Scientist: The target is a bacterial HicA family addiction module toxin, with the sequence MKSISGKDLCRILEKKGWLLKKIHGSHHVYMKSGRTERISVPVHGNKDLKAGMLKAIMKIAEIEESEL

The starting antibody Fv is VH: QVQLVQSGAEVRKPGASVKVSCKASGDISDDMVFSWVRQAPGQGLEWMGSIILLTGFAAYAQKFQGRVTITADESTSTAYMELSSLRSEDTAIYYCARLDVELAKLDSWGKGTLVTVSS VL: DIQMTQSPSTLSASIGDRVTITCRASEGIENSLAWYQQKPGKAPKLLIYKVSNLASGAPSRFSGSGSGTDFTLTISSLQPDDFATYYCQQGNLQIITFGGGTKLEIK

Folding the sequences together gives this model.
């Protein structure tokens, strides 16, 4: 599975209609109209996300691997 | 505190474009969001759009969709607003402001840039 | 886009008066409502955010209330420095809408 940074995931979320709600510490929190879920993305410069966290967020946000 | 310094006054003819800049300095964080708000003479405040510095994602008011382009340069902490196909009604002061998205407030404002559109 | 209807558009009042300005949203905005003061030739200045939180440096005679769609800015005892134009503003995530403004004039 392709690995990406938190910053890059934030950009993908934005393209998918998720909007920044707040930043809490290093976490950028996103929400989407009509959804109750909050997506929290750790952003540490250009460091890649852990694979488990990336997969969990992709499932919630309906992101396909081809979109990475 | 964040300080916002805007580019100087501009004069344009109808049909032209204008690009205004806004440089942030001070306590700039990863959550820096620039917002552009204009005010025509004797009129109220009109939100044009906002941009997230970190990601470059811009959102626009429906009224300006298609005529405004908001961009940002992360390396200089500077946002830009370009308005095309100018009309005399676009004569206004153009403000930039820092948007705190969590608290839904504009807590730092530039001094504004006067854009005059005259034939 | 959410519409913000602000009233009155012009308000005349005397020093010492209690003044109220109202703002109505076209749909529920929870508590994401701010108030700004603007004097001629100057950028707007934040007074109140999240309905009722007084901004740093704002005088305590300013207060805000309301919820859902209906919101009020109150000045408990009008001072000479308070003659200005006031705007409400809703924000949700990255999207903002301003009310039309209320010009507060000396009677």
């Amino acid at each position: 599975m392709k690995s990406i940074s938190g910053k890059d995931l934030c950009r993908i979320l934005e393209k998918k209609g998720w909007l920044l709600k707040k930043i809490h510490g290093s976490h950028h929190v996103y929400m989407k109209s009509g959804r109750t879920e909050r997506i929290s993305v750790p952003v540490h410069g250009n460091k890649d996300l852990k694979a488990g966290m990336l997969k969990a967020i992709m499932k919630i946000a309906e992101i396909e691997e081809s979109e990475l | 505190q964040v300080q916002l310094v805007q580019s100087g006054a501009e004069v344009r003819k109808p049909g032209a474009s204008v690009k205004v800049s806004c440089k942030a300095s001070g306590d700039i964080s990863d959550d820096m969001v620039f917002s552009w708000v204009r005010q025509a003479p004797g009129q109220g405040l009109e939100w044009m759009g906002s941009i997230i510095l970190l990601t470059g994602f811009a959102a626009y008011a429906q009224k300006f969709q298609g005529r405004v382009t908001i961009t940002a340069d992360e390396s200089t902490s500077t946002a830009y607003m370009e308005l095309s196909s100018l009309r005399s009604e676009d004569t206004a002061i153009y403000y930039c402001a820092r948007l705190d998205v969590e608290l839904a407030k504009l807590d730092s404002w530039g001094k504004g840039t006067l854009v005059t559109v005259s034939s | 886009d959410i519409q913000m209807t602000q009233s009155p558009s012009t308000l005349s009042a005397s020093i010492g008066d209690r003044v109220t300005i109202t703002c109505r949203a076209s749909e529920g905005i929870e508590n994401s409502l701010a108030w700004y003061q603007q004097k001629p030739g100057k950028a707007p200045k934040l007074l109140i955010y999240k309905v009722s939180n007084l901004a740093s440096g704002a005088p305590s005679r300013f207060s805000g209330s309301g919820s859902g769609t209906d919101f009020t800015l109150t000045i408990s005892s009008l001072q000479p420095d308070d003659f200005a134009t006031y705007y409400c503003q809703q924000g949700n995530l990255q999207i903002i809408t301003f009310g039309g403004g209320t010009k507060l004039e000396i009677k």

Nothing here has been measured: the structures and all effects on binding are a model's predictions.

Scientist: Numbering each chain sequentially, what does heavy D31G in CDR-H1 do?

Colleague: Computed binding goes up sharply, and this becomes the current lead. The aspartate rests against target I23, which glycine only grazes. Heavy L54 gains target V43, and heavy T55 gains target C10 while losing a backbone hydrogen bond to R11. Removing a charged side chain beside a hydrophobic one, or freeing the backbone, may let the loops settle better.

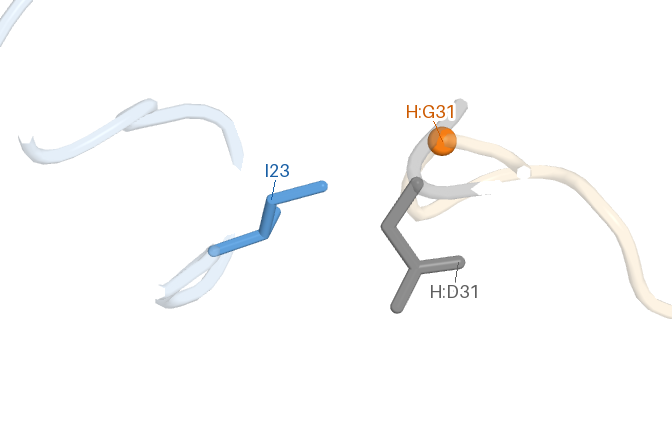
Heavy D31G beside target I23, with the old side chain gray, the new one orange and target residues blue. In every panel, a dashed line is a polar contact in that particular model; the text follows the consensus of the predictions, so the two can differ.

Scientist: What about heavy F57H in CDR-H2?

Colleague: It scores below the current lead. Phenylalanine lies against target E14 and L19, whereas histidine keeps only E14. The smaller, more polar ring probably offers too little hydrophobic surface, despite a new salt bridge from heavy E102 to target K22.

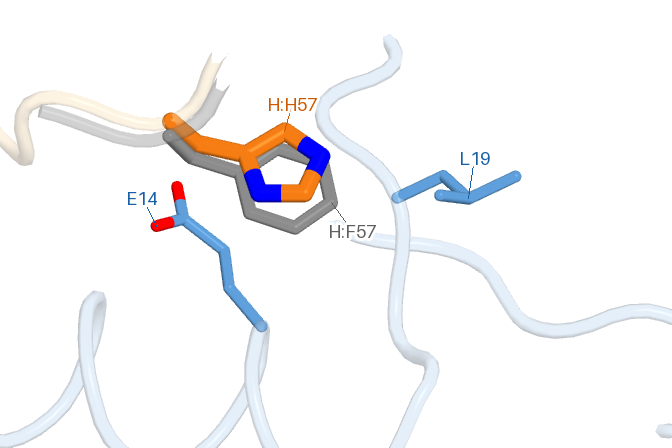
Heavy F57H with target E14 and L19.

Scientist: And heavy F57I?

Colleague: That is predicted to be neutral, so phenylalanine stays. The pose shifts, and isoleucine gives up target L19 to sit against the helix at C10, R11 and E14. Hydrophobic character seems to matter more here than an aromatic ring.

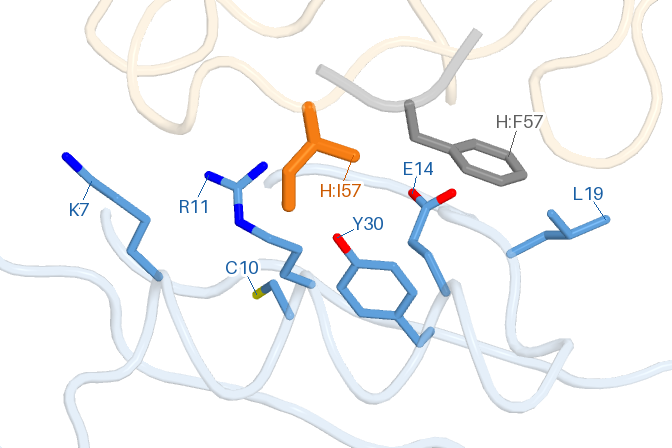
Heavy F57I among target C10, R11, E14 and L19.

Scientist: How does heavy G31L fare together with light L93V in CDR-L3?

Colleague: The pair is predicted to be strongly deleterious. It adds bulk near target I23 and shortens the leucine that lies on target L19 and K21. No reliable pose emerges, so the new contacts are unknown, and neither substitution can be singled out.

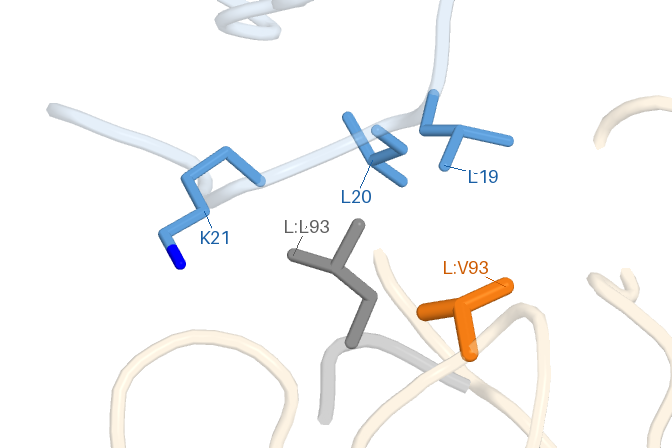
Light L93V near target L19, L20 and K21.

Scientist: What happens with heavy M32L in CDR-H1?

Colleague: Computed binding hardly moves, and the current lead stands. Methionine has no lasting contact with the target, and leucine merely brushes target I23. A few contacts appear elsewhere, including heavy D30 with target G25, without a net gain.

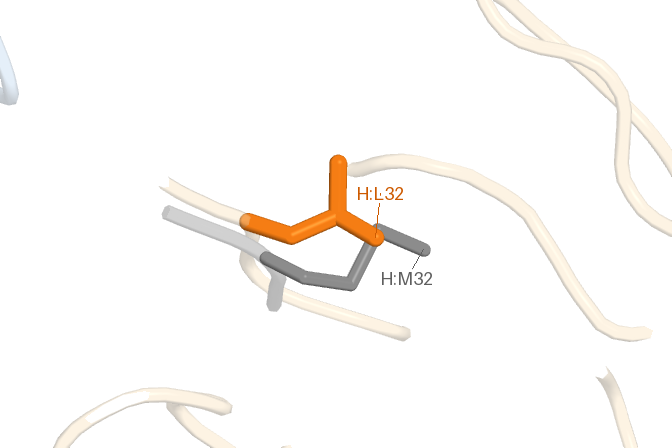
Heavy M32L, with no target residue close enough to draw.

Scientist: Suppose heavy F57H is combined with heavy V101W in CDR-H3?

Colleague: This variant scores far below the current lead, and its pose is uncertain. Valine packs against target L20, where tryptophan may be too large. Since the histidine is already unfavorable alone, the whole loss cannot be assigned to tryptophan.

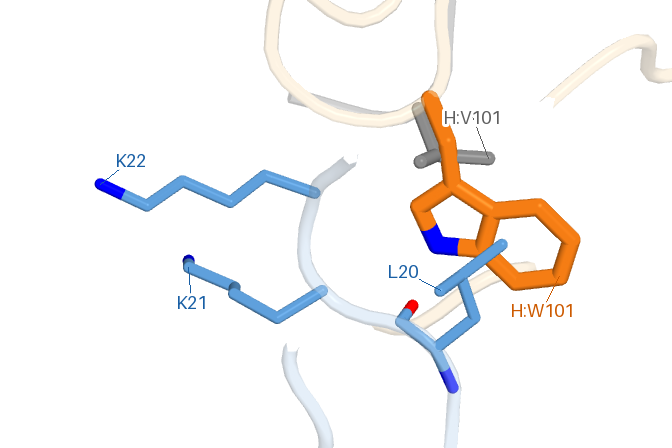
Heavy V101W near target L20, K21 and K22, with the variant laid onto the earlier design's pose.

Scientist: What does heavy T55S in CDR-H2 do?

Colleague: It is predicted to impair binding severely. Threonine nestles against target C10, R11 and E14 and hydrogen-bonds to E14. Serine keeps the hydroxyl but lacks the methyl, which may be needed to fill the site or orient that bond. That remains a guess, since the variant has no dependable pose.

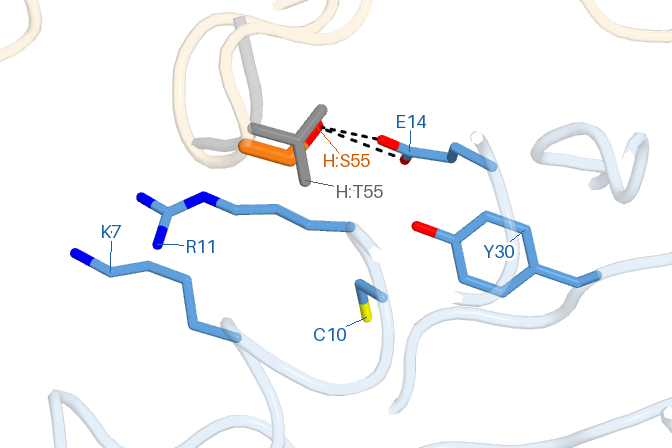
Heavy T55S near target C10, R11 and E14.

Scientist: And next door, heavy L54W?

Colleague: Computed binding drops steeply. Leucine contacts target K7 and V43. Tryptophan keeps both, adds C10 and H28, and makes backbone hydrogen bonds with K7 and R11. However, the pose shifts and heavy T55 loses target C10. The large ring may gain its contacts at the expense of the overall fit.

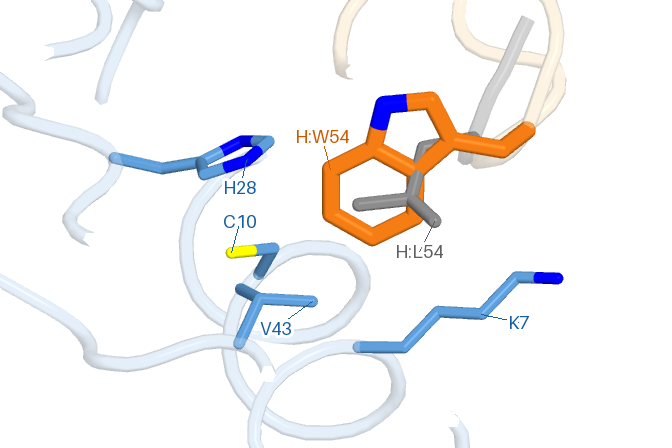
Heavy L54W among target K7, C10, H28 and V43.

Scientist: How about heavy V33L in CDR-H1?

Colleague: It scores about level with the current lead and is not kept. Valine just reaches target L20, and leucine packs properly against it. Heavy I52 and V101 already cover that residue, so more contact may add little.

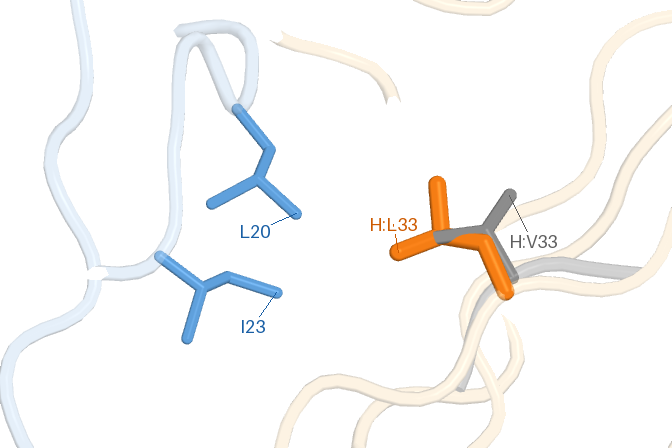
Heavy V33L with target L20 and I23.

Scientist: What comes of heavy I52K with heavy L54Y, both in CDR-H2?

Colleague: The pair is far inferior by the score, and the model cannot place it with confidence. A charge replaces the isoleucine on target L20, and an aromatic ring replaces the leucine on target K7 and V43. Either could disturb the packing, and this trial does not separate them.

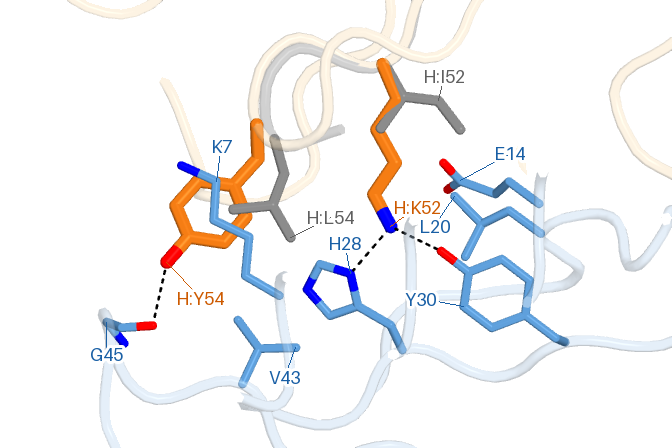
Heavy L54Y and I52K near target K7, L20, H28 and V43.

Scientist: What does heavy T55V give?

Colleague: A large fall in computed binding. Valine has threonine's shape without the hydroxyl. It keeps target C10 and makes a backbone hydrogen bond to R11, but loses the hydrogen bond to E14. Heavy L54 also lets go of target K7 and V43. Taken with the serine result, this suggests the site needs both the hydroxyl and the methyl.

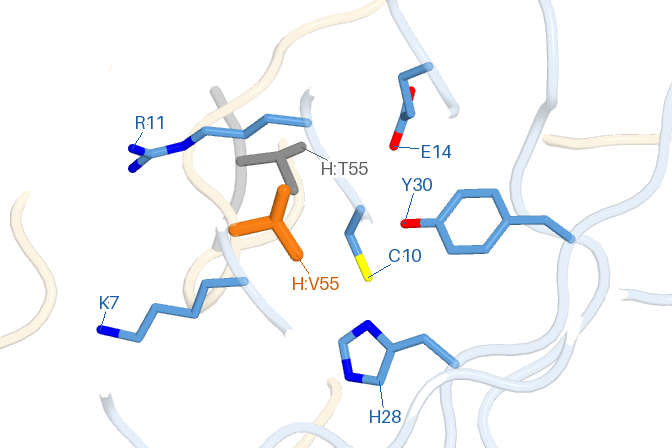
Heavy T55V among target C10, R11 and E14.

Scientist: And heavy D30L in CDR-H1 with heavy F57Q?

Colleague: Together they are predicted to be highly deleterious. Position 30 trades a faint contact with target I23 for equally faint ones with H28 and V43. Glutamine, like histidine, keeps target E14 and loses L19. That fits a preference for a hydrophobic residue at 57, though either substitution could be responsible.

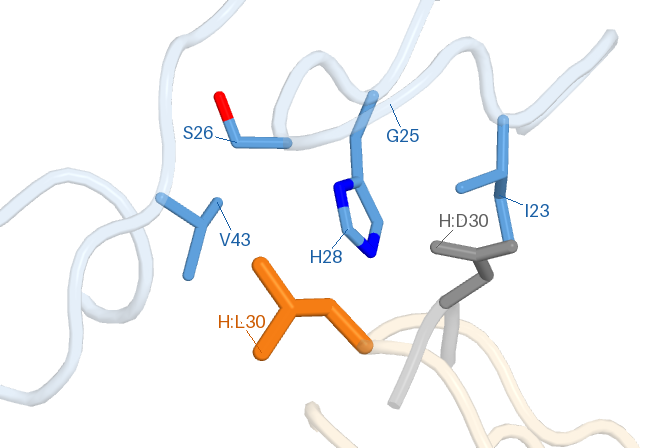
Heavy D30L near target I23, H28 and V43.

Scientist: How does heavy V33F compare?

Colleague: It scores well below the current lead, by a wide margin. Phenylalanine packs against target L20, as leucine does, but heavy V101 loses L20, heavy L54 loses target V43 and heavy F57 loses target L19. The ring probably crowds out contacts that leucine leaves intact.

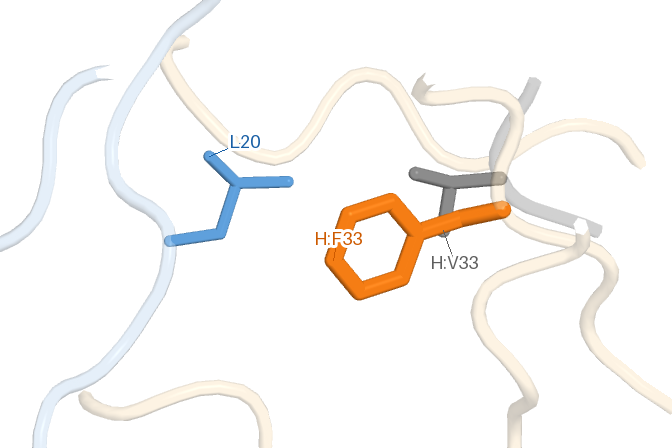
Heavy V33F against target L20.

Scientist: What about heavy G31K?

Colleague: Lysine is predicted to weaken binding greatly. It leans on target I23 more than glycine does, yet heavy T55 loses target C10 and heavy V101 loses target L20. As with the original aspartate, a side chain here seems to cost more than its contact returns.

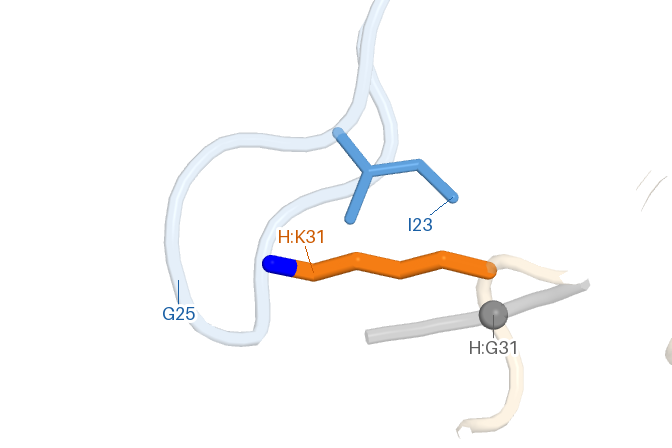
Heavy G31K with target I23 and G25.

Scientist: Does light L93D change anything?

Colleague: It is predicted to be neutral, so leucine remains. Aspartate still touches target L19 and replaces packing on K21 with a salt bridge. Light Q94 gains a hydrogen bond to the target L20 backbone, while heavy F57 loses target L19. The gains and losses appear to cancel.

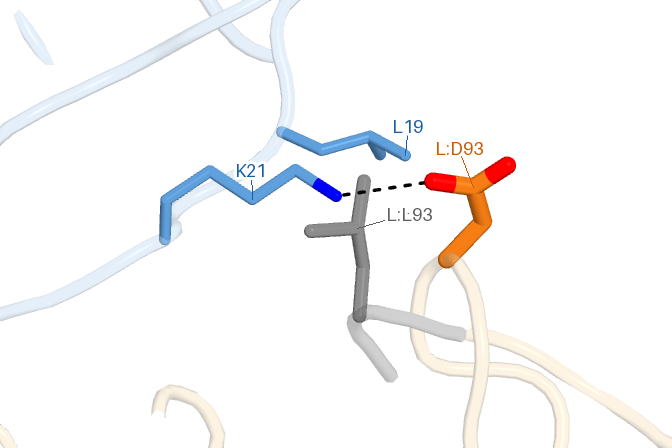
Light L93D with target L19 and K21, the old binder laid onto the new pose.

Scientist: And heavy G31I?

Colleague: Computed binding goes down heavily. Glycine's slight contact with target I23 disappears, isoleucine finds no stable partner, and heavy V101 loses target L20. With acidic, basic and hydrophobic residues all inferior here, glycine's small size or backbone freedom is a likelier explanation than charge alone.

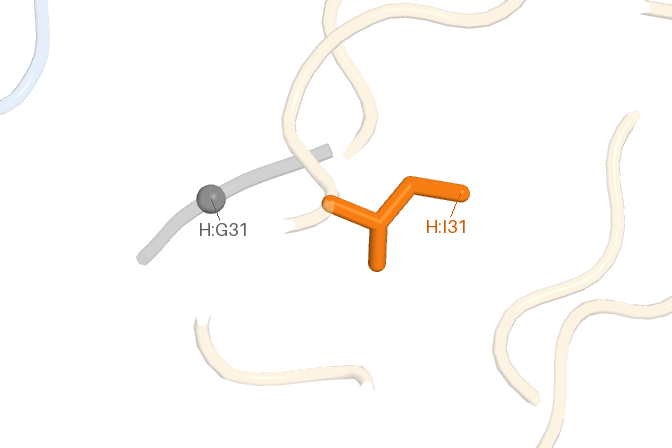
Heavy G31I, with the old binder laid onto the new pose and no target residue close enough to draw.

Scientist: What happens when heavy T55D is paired with heavy F57Y?

Colleague: The variant is greatly inferior by the score and has no trustworthy pose. Both original residues contact target E14. Aspartate could repel that glutamate, and tyrosine adds a hydroxyl to the ring beside target L19, but their separate effects are unknown.

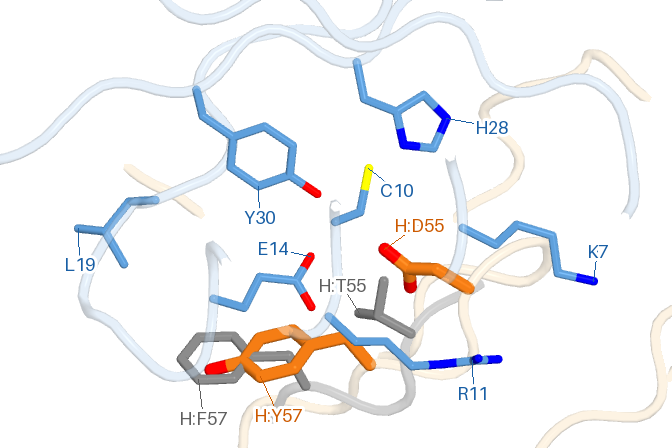
Heavy T55D and F57Y near target C10, R11, E14 and L19.

Scientist: How about heavy M32I with light N92T in CDR-L3?

Colleague: This pair is predicted to be beneficial and becomes the current lead. Neither position holds a steady contact with the target, before or after. Heavy D30 gains target G25 and a backbone hydrogen bond to H28, and heavy V101 gains target K21, while light L93 leaves target L19 and K21. The effect is presumably indirect, through loop shape, and cannot be credited to either substitution alone.

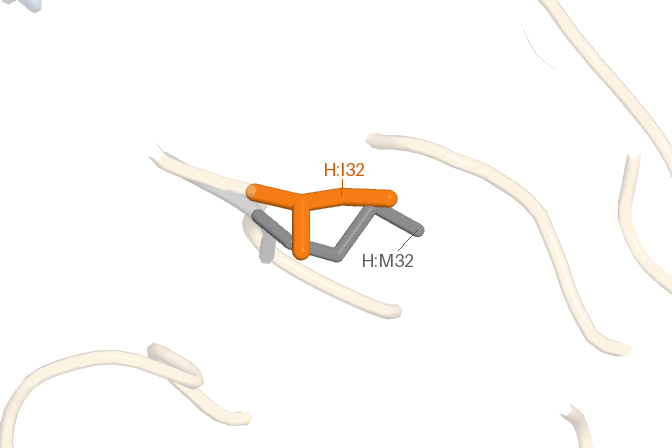
Heavy M32I, with no target residue near enough to draw.

Scientist: Which design comes out best overall?

Colleague: The one carrying heavy D31G, heavy M32I and light N92T. It scores far above the start, with a confidently predicted interface, and its sequence is VH: QVQLVQSGAEVRKPGASVKVSCKASGDISDGIVFSWVRQAPGQGLEWMGSIILLTGFAAYAQKFQGRVTITADESTSTAYMELSSLRSEDTAIYYCARLDVELAKLDSWGKGTLVTVSS VL: DIQMTQSPSTLSASIGDRVTITCRASEGIENSLAWYQQKPGKAPKLLIYKVSNLASGAPSRFSGSGSGTDFTLTISSLQPDDFATYYCQQGTLQIITFGGGTKLEIK

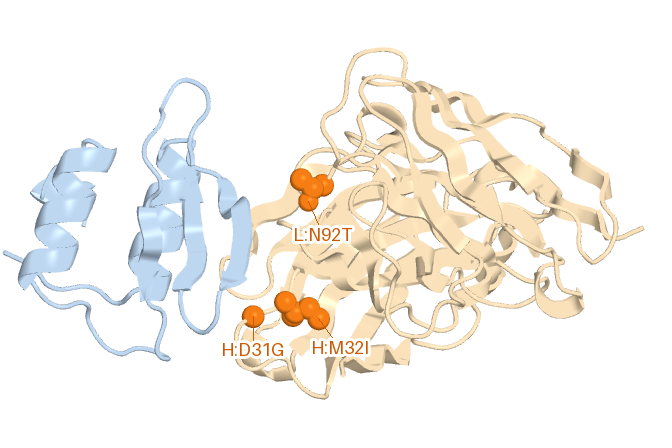
The final complex, with the target pale blue, the binder pale orange and side chains that differ from the start as orange spheres.

Scientist: So what does this target want from a binder?

Colleague: The predictions favor a closely fitted CDR-H2. That means threonine at heavy 55 to pack on the target helix and hydrogen-bond to E14, leucine at heavy 54 against target K7, H28 and V43, and a hydrophobic residue at heavy 57. Aliphatic heavy I52 and V101 cover target L20, with light L93 and Q94 alongside on target L20 and L19. Acidic heavy E74, in the framework, and heavy E102 pair with target K7 and K22, though neither is varied in these trials.

In CDR-H1, the predictions favor glycine at heavy 31, with heavy D30 reaching target G25 and H28. They disfavor a side chain at heavy 31, large rings at heavy 33 or 54, a polar residue at heavy 57, and the loss of either the methyl or the hydroxyl at heavy 55.